# Redesigning an antibody Fv against Ferrimonas chaperone NapD

Target, whose residues carry no prefix: MEHEYHVVSLVVHANPDKHQLVVEQLQQLSGAELVTHTKEHKYVVVIEGSTRQQVLDGIEAVQAMNGIVSTTLAYHQVDQLDSENAA

Starting Fv, with heavy (H:) and light (L:) chains each numbered sequentially: VH: EVQLVESGGGLVKPGGSLRLSCAASGFTLNGYAMHWVRQAPGKGLEWVSSILGNLDLTYYADSVKGRFTISRDNSGNSLFLQMNSLRVEDTAVYYCARQPLPTGLRPPRDYSFNWGQGTLVTVSS VL: QSVLTQTPSASGTPGQRVTISCSGSRSNIGDYKVYWFQQFPGAAPQLLIYRNNNRASGVPARFSGSKSDTSASLAISGLRSEDEAHYYCAATDSSEGFWVFGGGTKVTVL

The predicted pose of the binder on its target:
């Protein structure tokens, strides 16, 4: 297992008629948090994981949710144990 | 360590203006979600405004919309709250706070919601 | 205002369990994760619980959070005199711009 920490921020655009369904699905996704909303039925979502694959799986799970129109990766960071201190 | 230091509070008459500052150290302010939260004397906490760093998203409580403006200065690592058309009900201690939501190049290493010590704004005739 | 509702006070003797409730709606606690803040007299608030049930760094295990439907709870087991403070729940609300806070609960240790 790699000693990494991955964090991604997504802007998620949902079908306005499926707001409740989208929120329920986000609440069930491990490592995810619905943080806030924007105008035009978009959400700010954070996904975290201890491996790159966990975060990628989370992004795919969001993209596949019933009621999601599109997702935009706003930020992806890797917090590695020793390499994060390099100048 | 993360530090947030508010300044710019004081006594002002209704209709006046003040600009609050929050100097940040120990992290790059632009990469996080930042908030202003106020507390009237003897009362609870009330959210005022937020800015989500590199997302350029700003949010305001209904009670301050059109009167208050949140902004940041990345070179000085500072958050601001411009308060115009002040009212007696705006009297409060104003806190600056950081939410662990990465919006920039550096991830948060802790998931704490960090608060400054506050600056008092008194709006009185 | 559409705010989170907390009882204004709670009390107990040292060693007892105290529970603080926070009642909201679908647009806040129902849809968003709950945060708890502790505020000692004369001091700034500090994060106690994040994302419903996670303790912030340095927070003793006697503090626990939970959420069910549109309500949240903070429990303090083994109450100590240093726990005397105000406690606030908070969440994002889709009808308000961003955060809403509960009115706060003053915990008194008898």
């Amino acid at each position: 297992m790699e000693h990494e920490y991955h964090v991604v921020s997504l802007v998620v655009h949902a079908n306005p008629d499926k707001h409740q369904l989208v929120v329920e699905q986000l609440q069930q996704l491990s490592g995810a948090e619905l943080v806030t909303h924007t105008k035009e039925h978009k959400y700010v979502v954070v996904i975290e994981g201890s491996t790159r694959q966990q975060v990628l799986d989370g992004i795919e799970a969001v993209q596949a949710m019933n009621g999601i129109v599109s997702t935009t990766l706003a930020y992806h960071q890797v917090d590695q144990l020793d390499s994060e201190n390099a100048a | 360590e993360v530090q947030l230091v508010e300044s710019g509070g004081g006594l002002v008459k209704p209709g006046g203006s003040l600009r609050l500052s929050c100097a940040a150290s120990g992290f790059t302010l632009n990469g996080y979600a930042m908030h202003w939260v106020r507390q009237a004397p003897g009362k609870g906490l009330e959210w005022v405004s937020s800015i989500l760093g590199n997302l350029d998203l700003t949010y305001y409580a209904d009670s301050v919309k059109g009167r208050f403006t949140i902004s940041r200065d990345n070179s000085g690592n500072s958050l601001f709250l411009q308060m115009n058309s002040l009212r007696v009900e705006d009297t409060a201690v104003y806190y600056c706070a950081r939410q662990p939501l990465p919006t920039g190049l550096r991830p948060p290493r802790d998931y704490s919601f960090n608060w400054g010590q506050g600056t008092l704004v008194t709006v009185s005739s | 205002q559409s705010v989170l509702t907390q009882t204004p006070s709670a009390s107990g003797t040292p060693g007892q369990r105290v529970t603080i409730s926070c009642s909201g709606s679908r647009s806040n606690i129902g849809d968003y994760k709950v945060y708890w803040f502790q505020q000692f007299p004369g001091a700034a608030p500090q994060l106690l619980i994040y994302r419903n049930n996670n303790r912030a760094s340095g927070v003793p295990a006697r503090f626990s959070g939970s959420k069910s439907d549109t309500s949240a709870s903070l429990a303090i087991s083994g109450l100590r005199s240093e726990d005397e403070a105000h406690y606030y729940c908070a969440a994002t609300d889709s009808s308000e711009g961003f955060w809403v806070f509960g009115g706060g609960t003053k915990v008194t240790v008898l």

All structures and binding outcomes here come from computation, and none has been measured.

## H:p.Leu52Phe and H:p.Tyr111Leu

Q: What happens with a larger side chain in CDR-H2 and a smaller one in CDR-H3?

A: Computed binding goes down. In the parent sequence, H:Leu52 rests against Val44 on a target strand, while H:Tyr111 only grazes Tyr5 and Glu48. The variant cannot be placed reliably, so crowding by phenylalanine is only a guess.

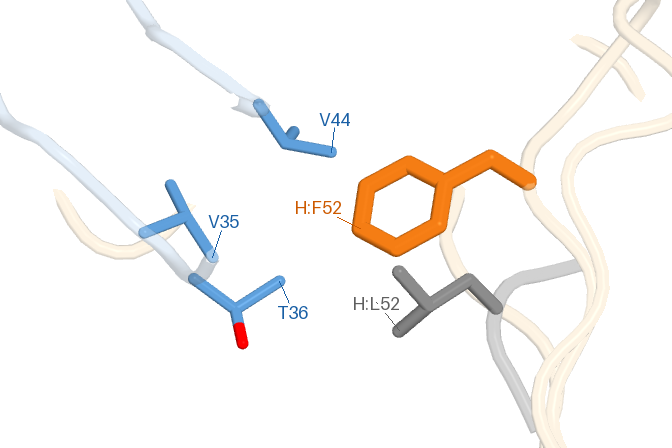
H:p.Leu52Phe near Val35, Thr36 and Val44, with the old side chain gray, the new one orange and target residues blue. Each close-up shows one of several predicted models, with close polar atoms joined by dashes; the text goes by what most predictions agree on, which may be fewer bonds.

## H:p.Leu55Phe and L:p.Tyr32Arg

Q: How does adding a ring to CDR-H2 while removing one from CDR-L1 play out?

A: The variant underperforms badly in silico, and its pose is uncertain. H:Leu55 has little contact to lose, just a brush with Ala74, but L:Tyr32 covers Leu34, Val35 and Thr36. Charged, flexible arginine may be a poor cover for that largely nonpolar stretch.

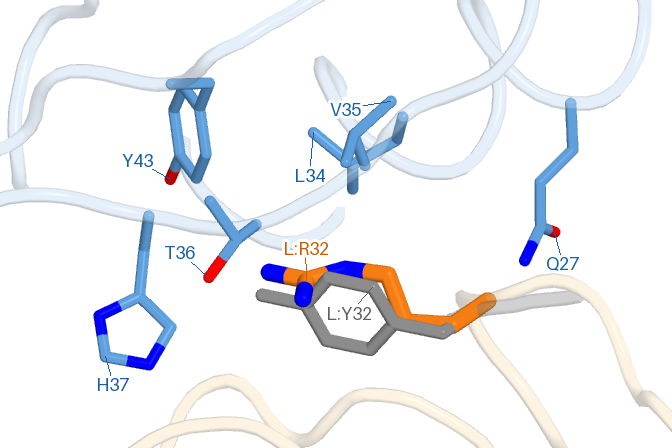
L:p.Tyr32Arg near Leu34, Val35 and Thr36, with the variant overlaid on the parent's pose.

## H:p.Leu52Val, H:p.Leu57Trp and L:p.Thr92Tyr

Q: What comes of resizing side chains in CDR-H2 and CDR-L3?

A: It ranks far worse, with no trustworthy pose. H:Leu52 and, faintly, H:Leu57 meet Val44, while L:Thr92 touches Thr36 and hydrogen-bonds to the Val35 backbone. Valine may fall short, or the new rings may not fit.

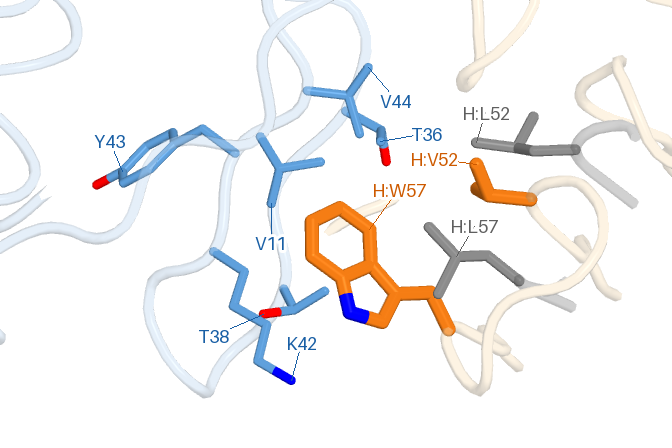
H:p.Leu57Trp and H:p.Leu52Val near Thr36, Lys42 and Val44.

## H:p.Tyr59Lys and L:p.Tyr32Arg

Q: Can basic residues replace tyrosines in CDR-H2 and CDR-L1?

A: The modelled interface deteriorates sharply. Both parent rings lie against Thr36, and H:Tyr59 also hydrogen-bonds to the His37 backbone. The new pose is unresolved, but losing both flat surfaces plausibly leaves this strand poorly held.

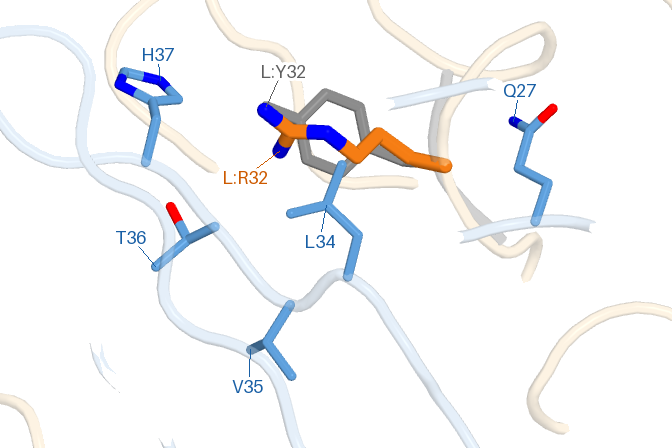
L:p.Tyr32Arg beside Thr36 and His37, with the variant overlaid on the parent's pose.

## H:p.Gln99Glu, L:p.Asp31Lys and L:p.Phe98Lys

Q: What do new charges in CDR-H3, CDR-L1 and CDR-L3 do?

A: They are predicted to diminish binding greatly. In the parent, L:Phe98 covers Val35 and Thr36, H:Gln99 skims Val35, and L:Asp31 meets Val23 and Gln27 on a helix. Burying charge near Val35 could be costly, though no dependable pose confirms it.

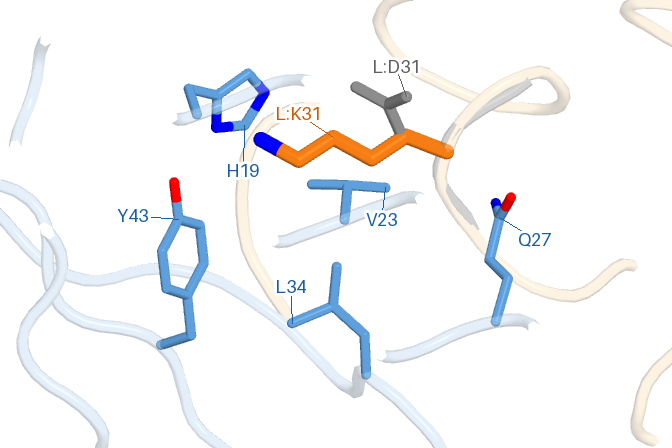
L:p.Asp31Lys near His19, Val23 and Gln27, with the variant overlaid on the parent's pose.

## H:p.Pro102Val and H:p.Leu105Pro

Q: What if CDR-H3 loses one proline and gains another?

A: Computed binding goes up substantially, and this becomes the parent sequence. H:Pro102 touched Val7 and Tyr75 and made a backbone hydrogen bond to Ser9; valine instead nestles against Val7, Val46 and Glu48. Position 105 trades backbone hydrogen bonds with Tyr75 and Gln77 for proline packing against Tyr5 and Leu81.

The binder shifts, bringing H:Asn54 onto Tyr75, H:Leu55 onto Ser9 and the H:Thr103 backbone to Glu48, while light-chain polar links to Glu24, Gln27 and Glu33 drop out. Proline restricts the backbone, so moving it probably reshapes the loop to suit these strands.

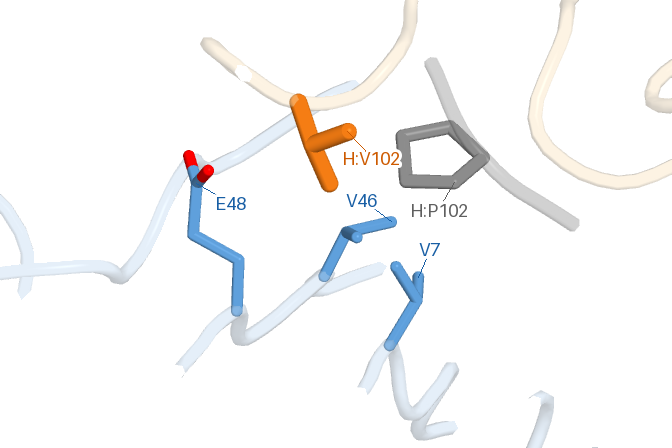
H:p.Pro102Val near Val7, Val46 and Glu48, with the old binder overlaid on the new pose.

## H:p.Arg109Asp and L:p.Tyr32Ser

Q: How does a CDR-H3 charge reversal fare alongside a smaller CDR-L1 residue?

A: It ranks much worse. Position 109 has no stable contact either way. L:Tyr32, however, spans Leu34 through His37 and hydrogen-bonds to His37, whereas serine merely grazes Gln27. Packing at Glu33 and Val44 also fades, despite a new H:Arg106 salt bridge to Asp79. The missing ring is the likelier cause.

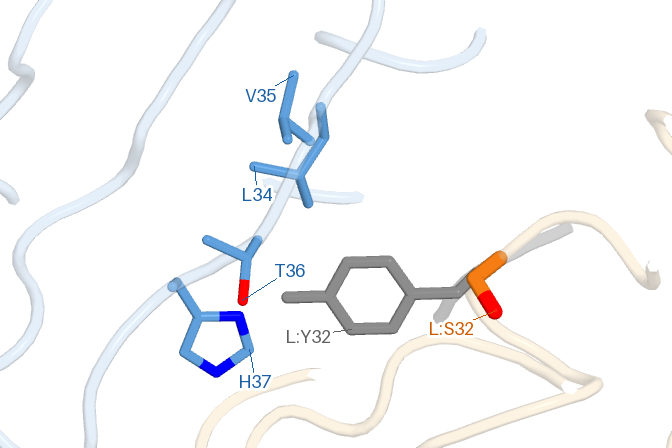
L:p.Tyr32Ser beside Leu34, Val35, Thr36 and His37.

## H:p.Gly31Pro and H:p.Asn54His

Q: What follows from putting rings into CDR-H1 and CDR-H2?

A: The modelled interface improves, and both changes are carried forward. H:Gly31 hardly reached Gln77, but proline offers a nonpolar surface to Val7 and Tyr75. H:His54 keeps asparagine's Tyr75 contact and adds a hydrogen bond to Ser9. Either addition could account for the gain.

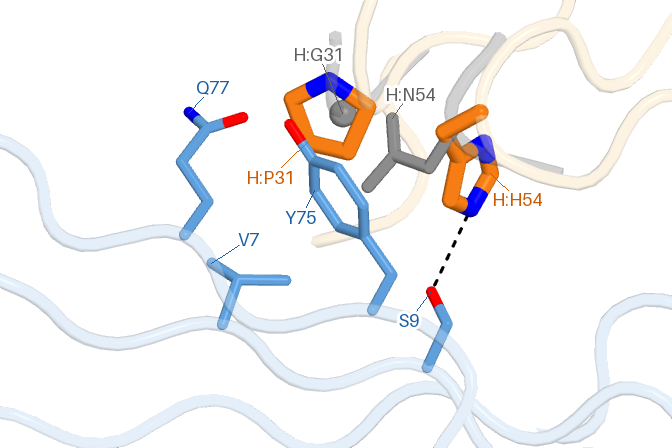
H:p.Asn54His and H:p.Gly31Pro near Val7, Ser9 and Tyr75.

## H:p.Val102Leu and H:p.Arg109Val

Q: How do these aliphatic changes in CDR-H3 compare with the parent?

A: Computed binding drops steeply. H:Leu102 keeps Val7 but loses Val46 and Glu48, and position 109 gives up the hydrogen bond to Asn85 it makes in this parent. The pose moves, breaking L:Tyr32's backbone-directed bond to His37 and L:Lys33's salt bridge to Glu33. Leucine may be too long for valine's niche.

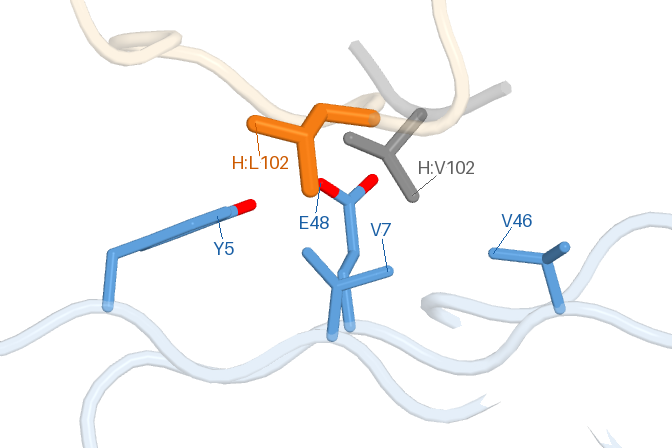
H:p.Val102Leu among Val7, Val46 and Glu48.

## H:p.His54Trp and H:p.Tyr59Ala

Q: What if one CDR-H2 residue grows while another shrinks?

A: The result ranks far worse. Tryptophan spreads over Ser9, Val44, Ala74 and Tyr75 but forfeits the Ser9 hydrogen bond, and alanine abandons Thr36. As the binder shifts, the H:Val102 contact with Val46 and the L:Lys33 salt bridge go too. Broader coverage apparently cannot repay these losses.

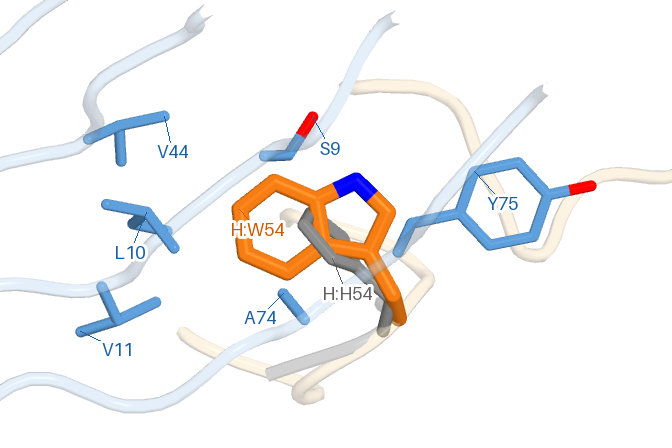
H:p.His54Trp near Ser9, Val44, Ala74 and Tyr75, with the old binder overlaid on the new pose.

## H:p.Thr103Ile, H:p.Arg109Tyr and L:p.Ser94Gly

Q: What is the effect of these changes in CDR-H3 and CDR-L3?

A: They are predicted to boost binding, and all three enter the parent sequence. H:Ile103 retains the backbone hydrogen bond to Glu48 but lacks threonine's side-chain bond. H:Tyr109 drops the Asn85 bond, L:Gly94 gives up serine's bond to His37, and H:Val102 slips off Val46. These losses do not explain the gain.

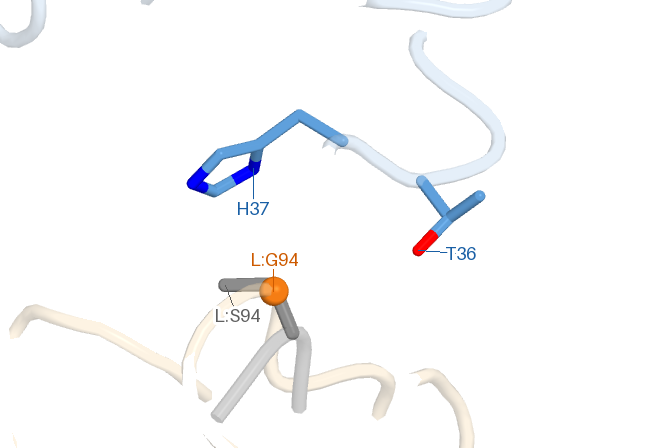
L:p.Ser94Gly next to Thr36 and His37.

## H:p.Leu55Asp and H:p.Leu101Ala

Q: Can leucines in CDR-H2 and CDR-H3 give way to shorter residues?

A: The variant underperforms by a wide margin in silico. H:Leu55 covers Ser9, Val44 and Ala74, while aspartate keeps only Ala74. H:Leu101 sits on Val35 and Val46, while alanine makes just glancing contacts. The pose shifts and L:Lys33 leaves Glu33. These valine-rich strands appear to favor leucine's nonpolar bulk.

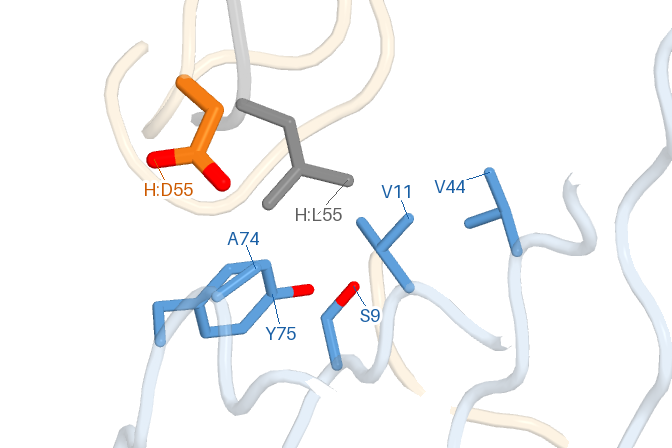
H:p.Leu55Asp near Ser9, Val44 and Ala74.

## H:p.Tyr59Gln, H:p.Pro105Val and L:p.Gly94Ser

Q: What happens when serine returns to CDR-L3 alongside changes in CDR-H2 and CDR-H3?

A: Computed binding goes down. H:Gln59 leaves Thr36 for Thr38 and a hydrogen bond to Glu40, H:Val105 loses proline's hold on Tyr5 and Leu81, and L:Ser94 only brushes His19 and His37. The shifted binder gains an H:Asp62 salt bridge to Lys39, which seemingly fails to offset lost contacts at Ser9, Val46 and Glu48.

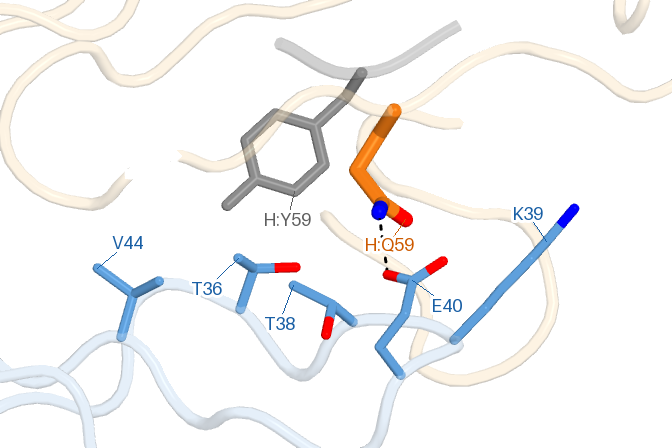
H:p.Tyr59Gln near Thr36, Thr38 and Glu40.

## H:p.Val102Arg, L:p.Asp31Asn and L:p.Tyr32Lys

Q: How does more positive charge in CDR-H3 and CDR-L1 fare?

A: The modelled interface deteriorates severely, leaving no reliable pose. H:Val102's fit against Val7 and Glu48, L:Asp31's hydrogen bond to His19 and L:Tyr32's grip on His37 are all at stake. Arginine could in principle pair with Glu48, but may be too large here.

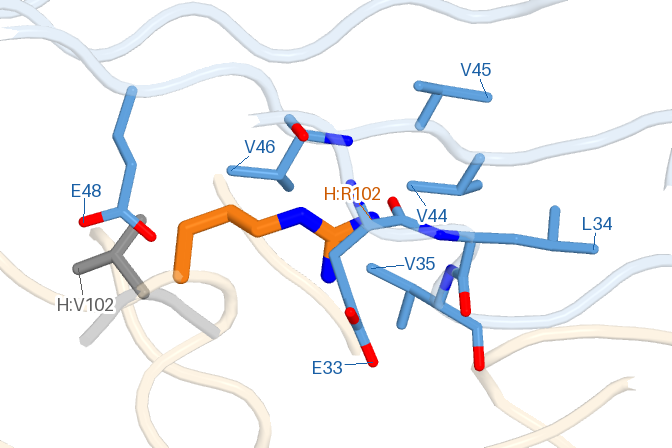
H:p.Val102Arg near Val35, Val46 and Glu48, with the variant overlaid on the parent's pose.

## H:p.Asn30Tyr and L:p.Gly94Thr

Q: What do larger residues in CDR-H1 and CDR-L3 bring?

A: This pair ranks much worse. H:Tyr30 firms up a faint contact with Tyr75, and L:Thr94 hydrogen-bonds to His37, which glycine only skirted. Meanwhile H:Leu101 loses Val46. That may matter, but the contacts hardly explain so large a fall.

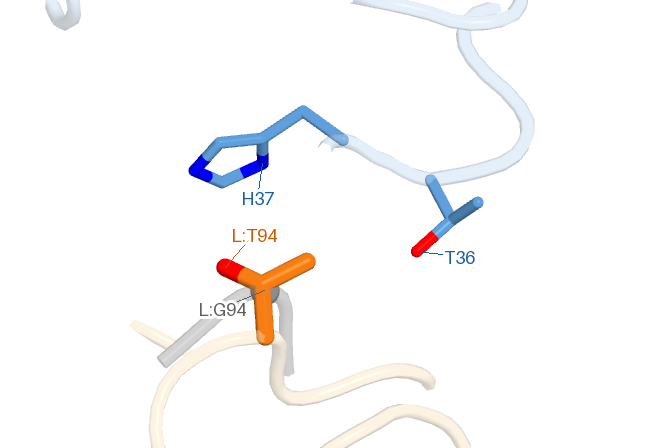
L:p.Gly94Thr beside Thr36 and His37.

## H:p.Leu57Asp, H:p.Tyr59Thr and L:p.Thr92Gln

Q: How do these polar replacements in CDR-H2 and CDR-L3 perform?

A: They are predicted to diminish binding heavily, and the pose is in doubt. In the parent, H:Tyr59 and L:Thr92 both press on Thr36, while H:Leu57 lies loosely by Lys42 and Val44. Disturbing the fit around Thr36 is a plausible cause.

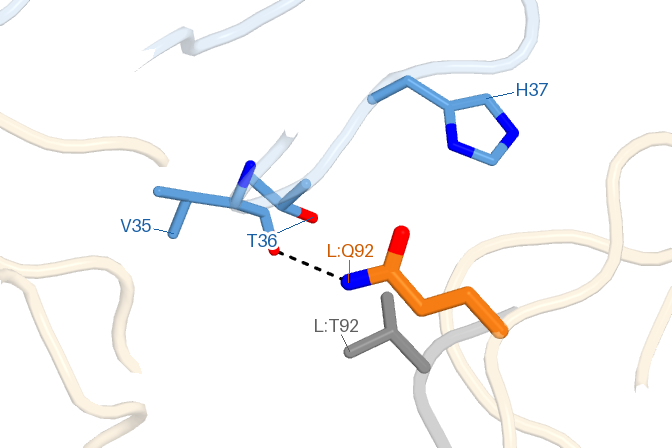
L:p.Thr92Gln near Val35, Thr36 and His37.

## The resulting design

The best design overall: VH: EVQLVESGGGLVKPGGSLRLSCAASGFTLNPYAMHWVRQAPGKGLEWVSSILGHLDLTYYADSVKGRFTISRDNSGNSLFLQMNSLRVEDTAVYYCARQPLVIGPRPPYDYSFNWGQGTLVTVSS VL: QSVLTQTPSASGTPGQRVTISCSGSRSNIGDYKVYWFQQFPGAAPQLLIYRNNNRASGVPARFSGSKSDTSASLAISGLRSEDEAHYYCAATDGSEGFWVFGGGTKVTVL

It carries H:p.Gly31Pro, H:p.Asn54His, H:p.Pro102Val, H:p.Thr103Ile, H:p.Leu105Pro, H:p.Arg109Tyr and L:p.Ser94Gly. It far outperforms the start in silico, with a confidently modelled interface.

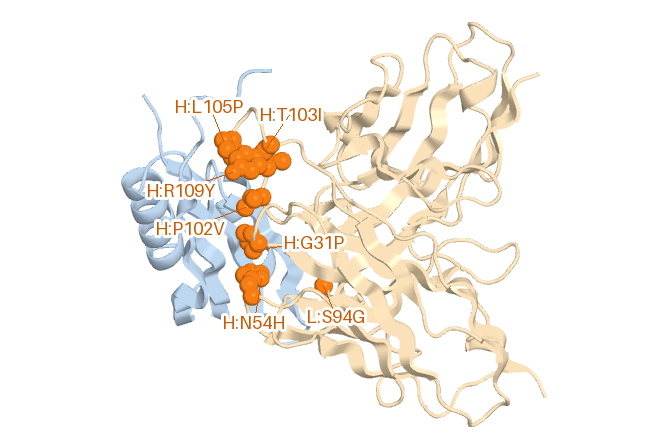
The final complex, with the target pale blue, the binder pale orange and changed side chains as orange spheres.

## What NapD wants from a binder

Every variant combines changes, so preferences at single positions are inferences. The predictions favor aliphatic cover for the target's strands: leucines at H:52, H:55 and H:101 over Val44, Ala74, Val35 and Val46, and compact H:Val102 against Val7 and Glu48. They also favor H:Pro31 against Val7 and Tyr75, and H:Pro105 against Tyr5 and Leu81. Around Thr36 they favor the rings of H:Tyr59, L:Tyr32 and L:Phe98, with small L:Thr92 and L:Gly94 nearby.

The favored polar contacts are specific: H:His54 to Ser9, the H:103 and H:104 backbone to Glu48, L:Tyr32 to His37, L:Asp31 to His19 and Gln27, and L:Lys33 and L:Arg51 to Glu33.

The predictions argue against replacing either tyrosine, lengthening H:Val102, or putting charge into the nonpolar contacts. They also warn against trading packing at Val46 or Thr36 for extra hydrogen bonds at the rim.